Scientist: The target is a glycosyl transferase family 1 domain-containing protein from a marine sediment metagenome.

Target sequence: MGYVGFISPYKGLDRVIEAMTKIPDAGLLIGGGWHTAGAETRYIEDLKRDSLETLPGRCQWLGYVPDERLSTVYGAMRIVVYPSRMITESGALLMALSHGKAVIASDLRAVREKRKLGALMTFKSVADLRRKIKRLLKDGEARRELEEGAREYAEKNSWSSVAERHLGLYEEVISKFLK

Starting minibinder: SLSKEEIFEILFDEIYEDPFLYEYMKKNGATKKDAEDFISKLEKIIKELGKYEKKGQKALNYLKKELEKVF

A model of the two together, with the target as the first chain:
């Protein structure tokens, strides 16, 4: 299991830790951290402590992952999870898809288009996430289908179309919440 | 229900992850100028933020620095 990206409360990494408490043979690999200083430092430290207590011997925190190491880090992950509570159109998600990873993401509006194209699987609750993790760990065919769908999504979506969609999400959020 | 302030903090955190988008763009044939054009479009969006513009500009300045590292 894995996560690579920015770590903050809305990114929902606590939901993955909770789901994995009942998946005793799975490990969790966490790449990334905090790139803006401030209040989230306590959040990350508390999350680390909780993860090491609740997933003893099964959770590893890598810290910052430089670009040249991304393929190796993703290669150690069978399943990548993006459990964000809101806004799931992120560079980190796109990078995981471009590396052909089997992804489980929160069922948010920005993600449903990718689900329809077979690029990823979605979840609605911690219990649902746990069931889908267990399924993909047992069912290598289902996992490979998601990996293939992720690669196809990245190949068929030009960088310009992806960048344009990314900007469109920012504009939509601004329009919805400034007016 | 989240406040406007909380929503914009989340938006800015998403922008701070956009260096992953640069790697995707480069891997898929984008040039440095293409990434600079993305930043220019994002800057126009940030200028419409009113009181949140200062925080948006901080995130944008970070992206400009990261662009030089990727390209």
């Amino acid at each position: 299991m894995g996560y690579v990206g920015f770590i903050s409360p809305y990114k929902g990494l606590d939901r993955v830790i909770e789901a994995m408490t009942k998946i005793p043979d799975a490990g969790l690999l966490i790449g990334g951290g905090w790139h803006t200083a401030g209040a989230e430092t306590r959040y990350i430290e508390d999350l680390k402590r909780d993860s090491l207590e609740t997933l003893p011997g099964r959770c590893q925190w890598l810290g910052y992952v430089p670009d040249e190491r991304l393929s190796t880090v993703y290669g150690a992950m069978r399943i990548v999870v993006y459990p964000s509570r809101m806004i799931t159109e992120s560079g980190a998600l796109l990078m995981a898809l471009s590396h052909g990873k089997a992804v489980i993401a929160s069922d948010l509006r920005a993600v449903r288009e990718k689900r329809k194209l077979g690029a990823l699987m979605t979840f609605k609750s911690v219990a649902d996430l746990r069931r889908k993790i267990k399924r993909l760990l047992k069912d290598g065919e289902a996992r490979r289908e998601l990996e293939e769908g992720a690669r196809e999504y990245a190949e068929k979506n030009s960088w310009s179309s992806v960048a344009e969609r990314h900007l469109g999400l920012y504009e939509e959020v601004i329009s919805k919440f400034l007016k | 229900s989240l406040s406007k302030e909380e929503i914009f903090e989340i938006l800015f955190d998403e922008i701070y992850e956009d260096p992953f988008l640069y790697e995707y763009m480069k891997k898929n044939g984008a040039t440095k100028k293409d990434a600079e054009d993305f930043i220019s479009k994002l800057e126009k969006i940030i200028k419409e933020l009113g009181k949140y513009e200062k925080k948006g500009q901080k995130a944008l300045n970070y992206l400009k620095k990261e662009l030089e590292k990727v390209f």

How does the binder sit?

Colleague: All structures and effects on binding here are computational predictions, not experimental measurements. The binder's first helix supplies most of the interface. Its E14 and E17 pair with target K11, F20 lies against target G91, A92 and M95, and Y24 reaches target V162. The second helix rests along target L167, Y170 and I174.

Scientist: What happens with the binder mutations Y24D, M25V and N28L?

Colleague: This candidate ranks far worse. Y24 originally meets target S98, A154 and V162, while M25 and, faintly, N28 touch target W159. The candidate cannot be placed reliably, so its contacts are unknown. Putting a charge where a ring nestles may be costly, but no mutation is isolated.

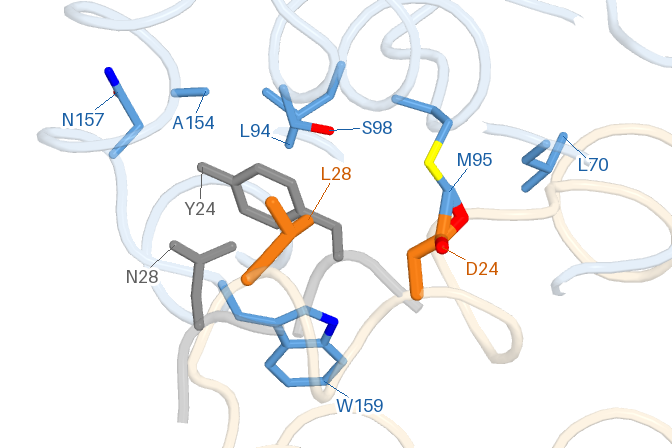
Y24D and N28L, old side chains gray and new ones orange, with target S98, A154 and W159 in blue. Here and below, any dashes link polar atoms that lie close in one sampled model; only those that persist from model to model count as bonds in the text.

Scientist: And K4Q, E17I and D18S, again from the start?

Colleague: The predicted effect is negative. I17 still touches target F6 but loses glutamate's hydrogen bond to that backbone and its salt bridge to target K11. S18 gives up a hydrogen bond to target Y170, while position 4 stays peripheral. The lost polar interactions are a plausible cause.

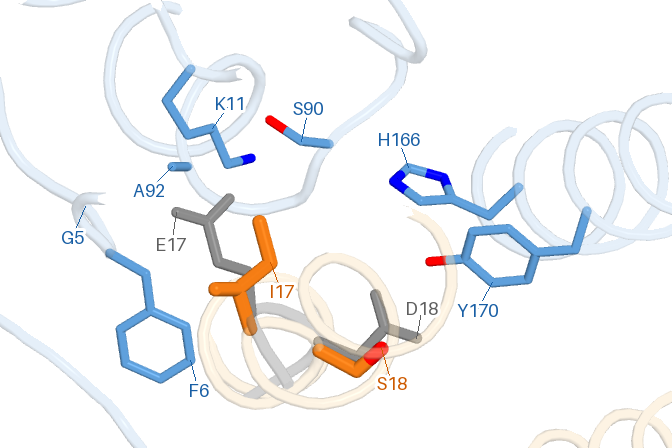
E17I and D18S near target F6, K11 and Y170.

Scientist: What about E23R alone?

Colleague: It is strongly favored by the calculation and becomes the running best. E23 puts a negative charge beside target D67. Arginine replaces that likely repulsion with a salt bridge and adds a hydrogen bond to the backbone of target V65, which probably explains the gain.

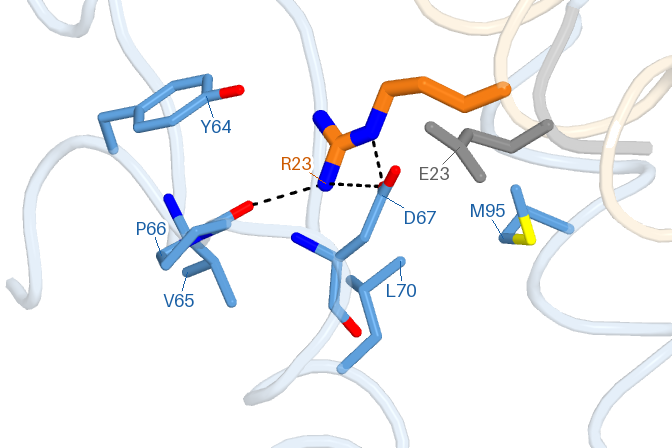
E23R beside target V65, D67 and M95.

Scientist: Suppose we add I10L, E14Q and E48S.

Colleague: Together they are expected to help, and all three carry forward. L10 keeps its contacts with target Y10 and M86. Q14 loses the salt bridge to target K11, but keeps a hydrogen bond to target T88 and gains one to the backbone of target E89. S48 drops a salt bridge to target K179. A neutral amide may suit that target loop, since it can donate hydrogen bonds, though the credit cannot be divided.

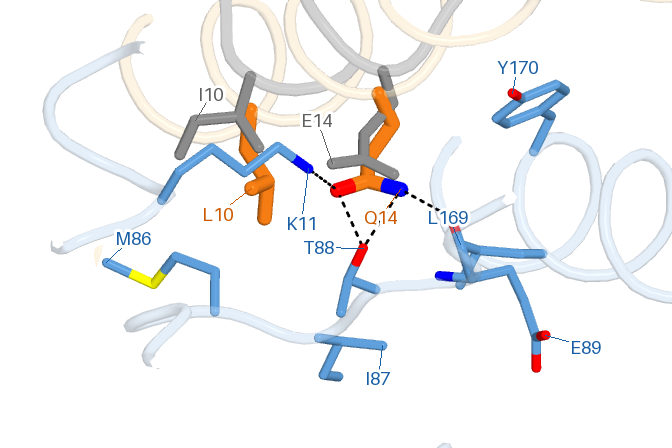
E14Q and I10L near target M86, T88 and E89.

Scientist: How does E17D fare?

Colleague: It ranks worse, so E17 stays. Aspartate keeps the hydrogen bond to target S90 and still touches target F6 and K11, but the salt bridge is absent here. With the charge unchanged, the shorter side chain probably fits the site less well.

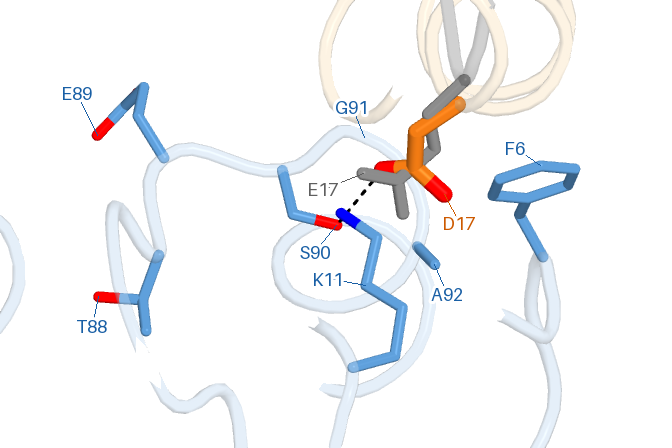
E17D among target F6, K11 and S90.

Scientist: And D18N, P19V and L49A?

Colleague: The ranking is essentially unchanged, and the running best stands. N18 preserves the hydrogen bond to target Y170, V19 adds contact with target F6, and A49 still reaches target I174. Position 18 appears not to need a charge.

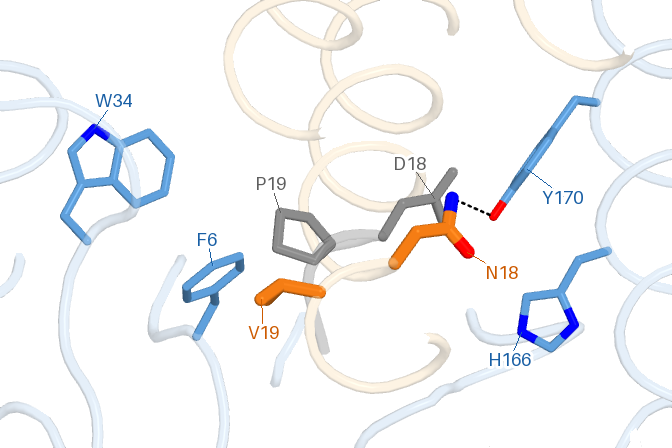
D18N and P19V near target F6 and Y170.

Scientist: What do L2E, F38L and Y62F do?

Colleague: They are disfavored by the calculation. Position 2 lets go of target M86, position 38 loses target H166 while keeping A163 and L167, and position 62 loses target T36 while keeping H35. Thinner packing at any of these sites could be responsible.

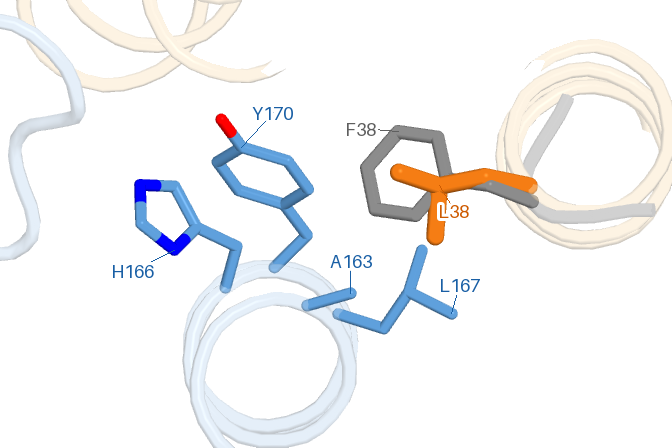
F38L against target A163, H166 and L167.

Scientist: What about R23M?

Colleague: That mutation is expected to hurt, so arginine remains. Methionine lies against target D67 and M95 but offers neither the salt bridge nor the hydrogen bond to target V65. This suggests arginine contributes attraction of its own, beyond relieving repulsion.

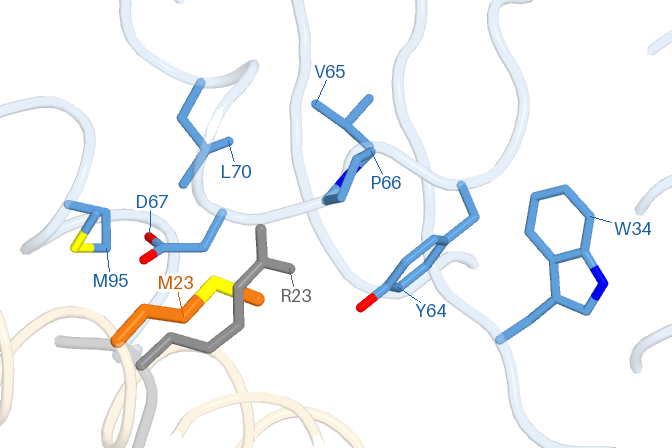
R23M beside target V65, D67 and M95.

Scientist: Consider Y24F, N28L and A30W.

Colleague: The predicted effect is strongly negative. In the running best, Y24 sits against target L94, M95 and V162, while N28 and A30 touch target W159. No dependable arrangement emerges for the candidate. Crowding by tryptophan or loss of the tyrosine hydroxyl might matter, as might N28L, which the earlier unplaceable candidate shares.

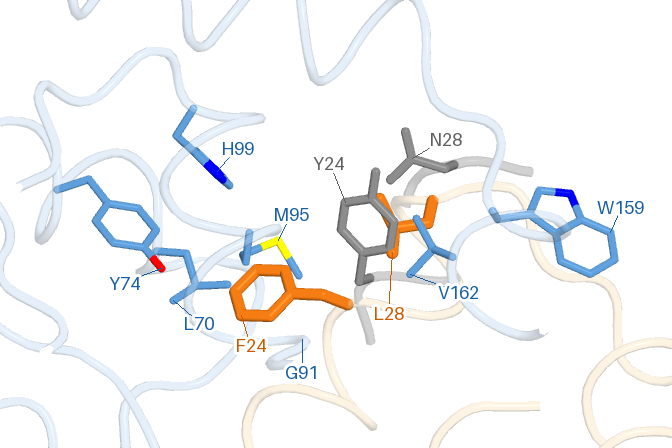
Y24F and N28L, laid onto the earlier design's pose, near target M95, W159 and V162.

Scientist: How about L11I, Q14R and E17R?

Colleague: That combination ranks far worse. I11 keeps target V173 but loses Y170 and I174. R14 hydrogen-bonds to the backbone of target I87 and E89, yet brings positive charge close to target K11. R17 pairs with target E40 instead of K11. Unfavorable charge around that lysine may outweigh the new contacts.

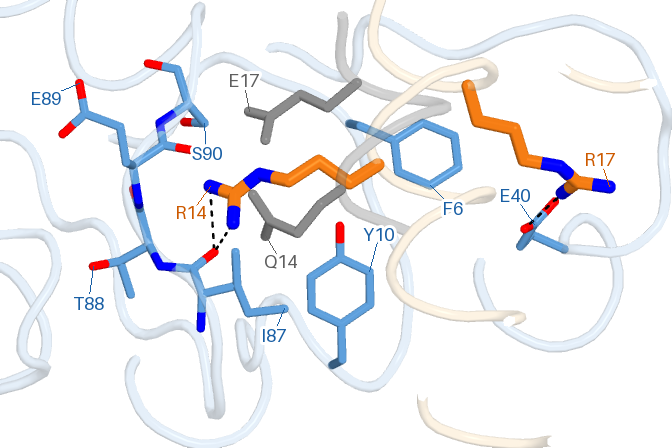
Q14R and E17R near target F6, E40, I87 and E89.

Scientist: And F8A, Y22L and L49A?

Colleague: This candidate ranks better and becomes the running best. The alanines at 8 and 49 still touch target L178 and I174, respectively, and position 22 has no lasting target contact before or after. Elsewhere, binder Y16 gains contact with target F6 and H35, but the contacts at the mutated positions do not explain the improvement.

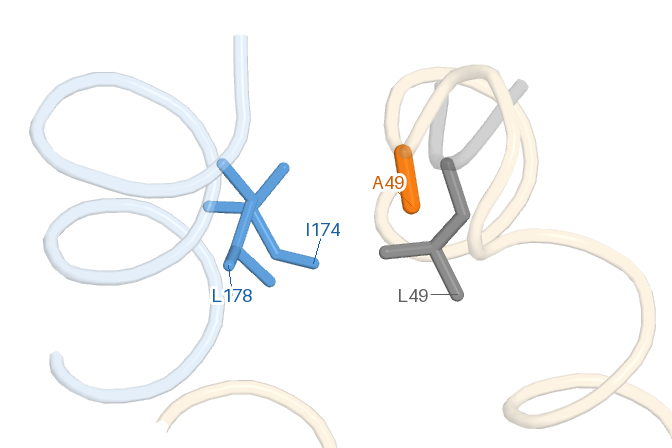
L49A beside target I174 and L178.

Scientist: What follows from I7Y, Q14M and L21R?

Colleague: The predicted effect is about neutral, so they are not kept. Y7 retains target F177 but loses L178. M14 gains target L169 and gives up the hydrogen bond to the backbone of target E89. R21 hydrogen-bonds to that backbone and to target H166, which leucine only touches. Gains and losses may cancel.

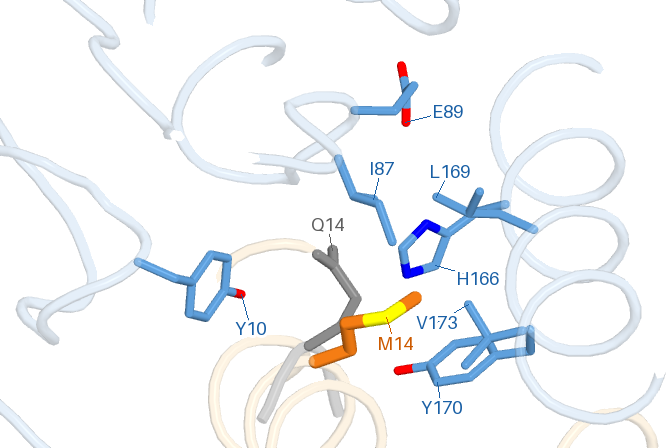
Q14M near target E89, L169 and Y170.

Scientist: Take D13Y, E17D and R23F.

Colleague: They are heavily disfavored by the calculation. Y13 replaces a like-charge encounter with target E40 by a hydrogen bond, and D17 this time keeps the salt bridge to target K11. F23, however, loses the polar links to target D67 and V65. Both E17D and replacing R23 rank worse alone, so both may contribute.

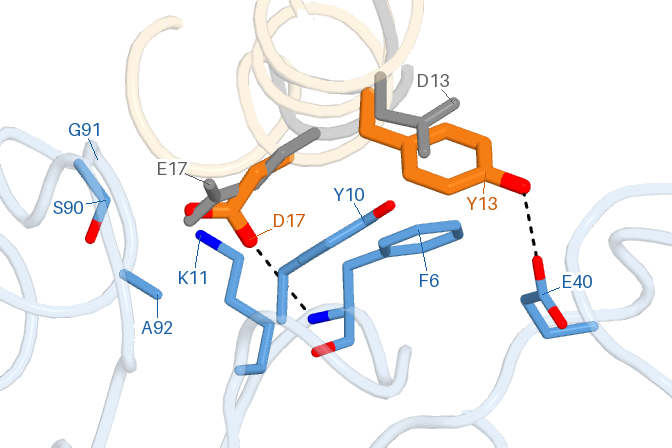
E17D and D13Y near target Y10, K11 and E40.

Scientist: What about L10F, D18F and Y62F?

Colleague: They rank about level with the running best, which stays. F10 covers target Y10 and M86 as leucine does. F18 exchanges a hydrogen bond to target Y170 for contact with that ring and target H166, while F62 leaves target H35. Packing may compensate for the missing bond.

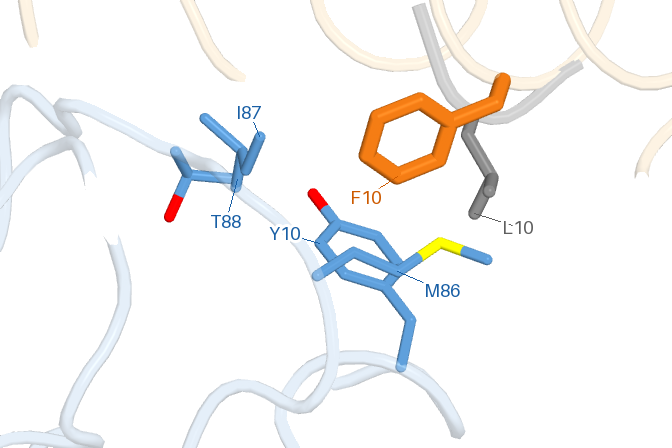
L10F against target Y10 and M86.

Scientist: And M25N?

Colleague: It is expected to hurt. Either side chain touches target W159, so the contacts say little. Methionine's longer, nonpolar chain probably covers the indole ring better than a short amide that prefers water.

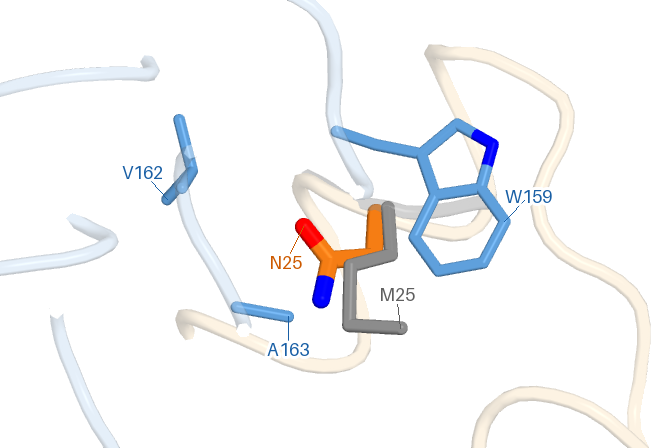
M25N beside target W159, V162 and A163.

Scientist: Which design comes out best overall?

Colleague: The one carrying F8A, I10L, E14Q, Y22L, E23R, E48S and L49A. It ranks far better than the start, with a confidently predicted interface.

Final sequence: SLSKEEIAELLFDQIYEDPFLLRYMKKNGATKKDAEDFISKLEKIIKSAGKYEKKGQKALNYLKKELEKVF

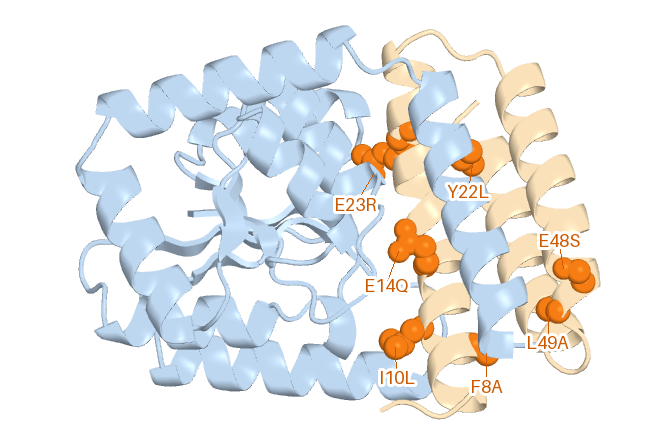
The final complex, with the target pale blue, the binder pale orange and side chains that differ from the start as orange spheres.

Scientist: So what does this target want from a binder?

Colleague: The predictions favor arginine at binder position 23 facing target D67, glutamate rather than aspartate at 17 near target K11 and S90, and methionine over a small polar residue at 25 against target W159. Single mutations support each of these.

The modelled interface also rests on binder L11, F20, Y24 and F38, all nonpolar or aromatic, though none is changed alone. Grouped mutations suggest a neutral side chain suits position 14, position 18 accepts an amide or a ring, and alanine suffices at 8 and 49.

The predictions argue against an acid beside target D67, positive charge near target K11, and reworking binder Y24 and N28 together with their neighbors around target W159.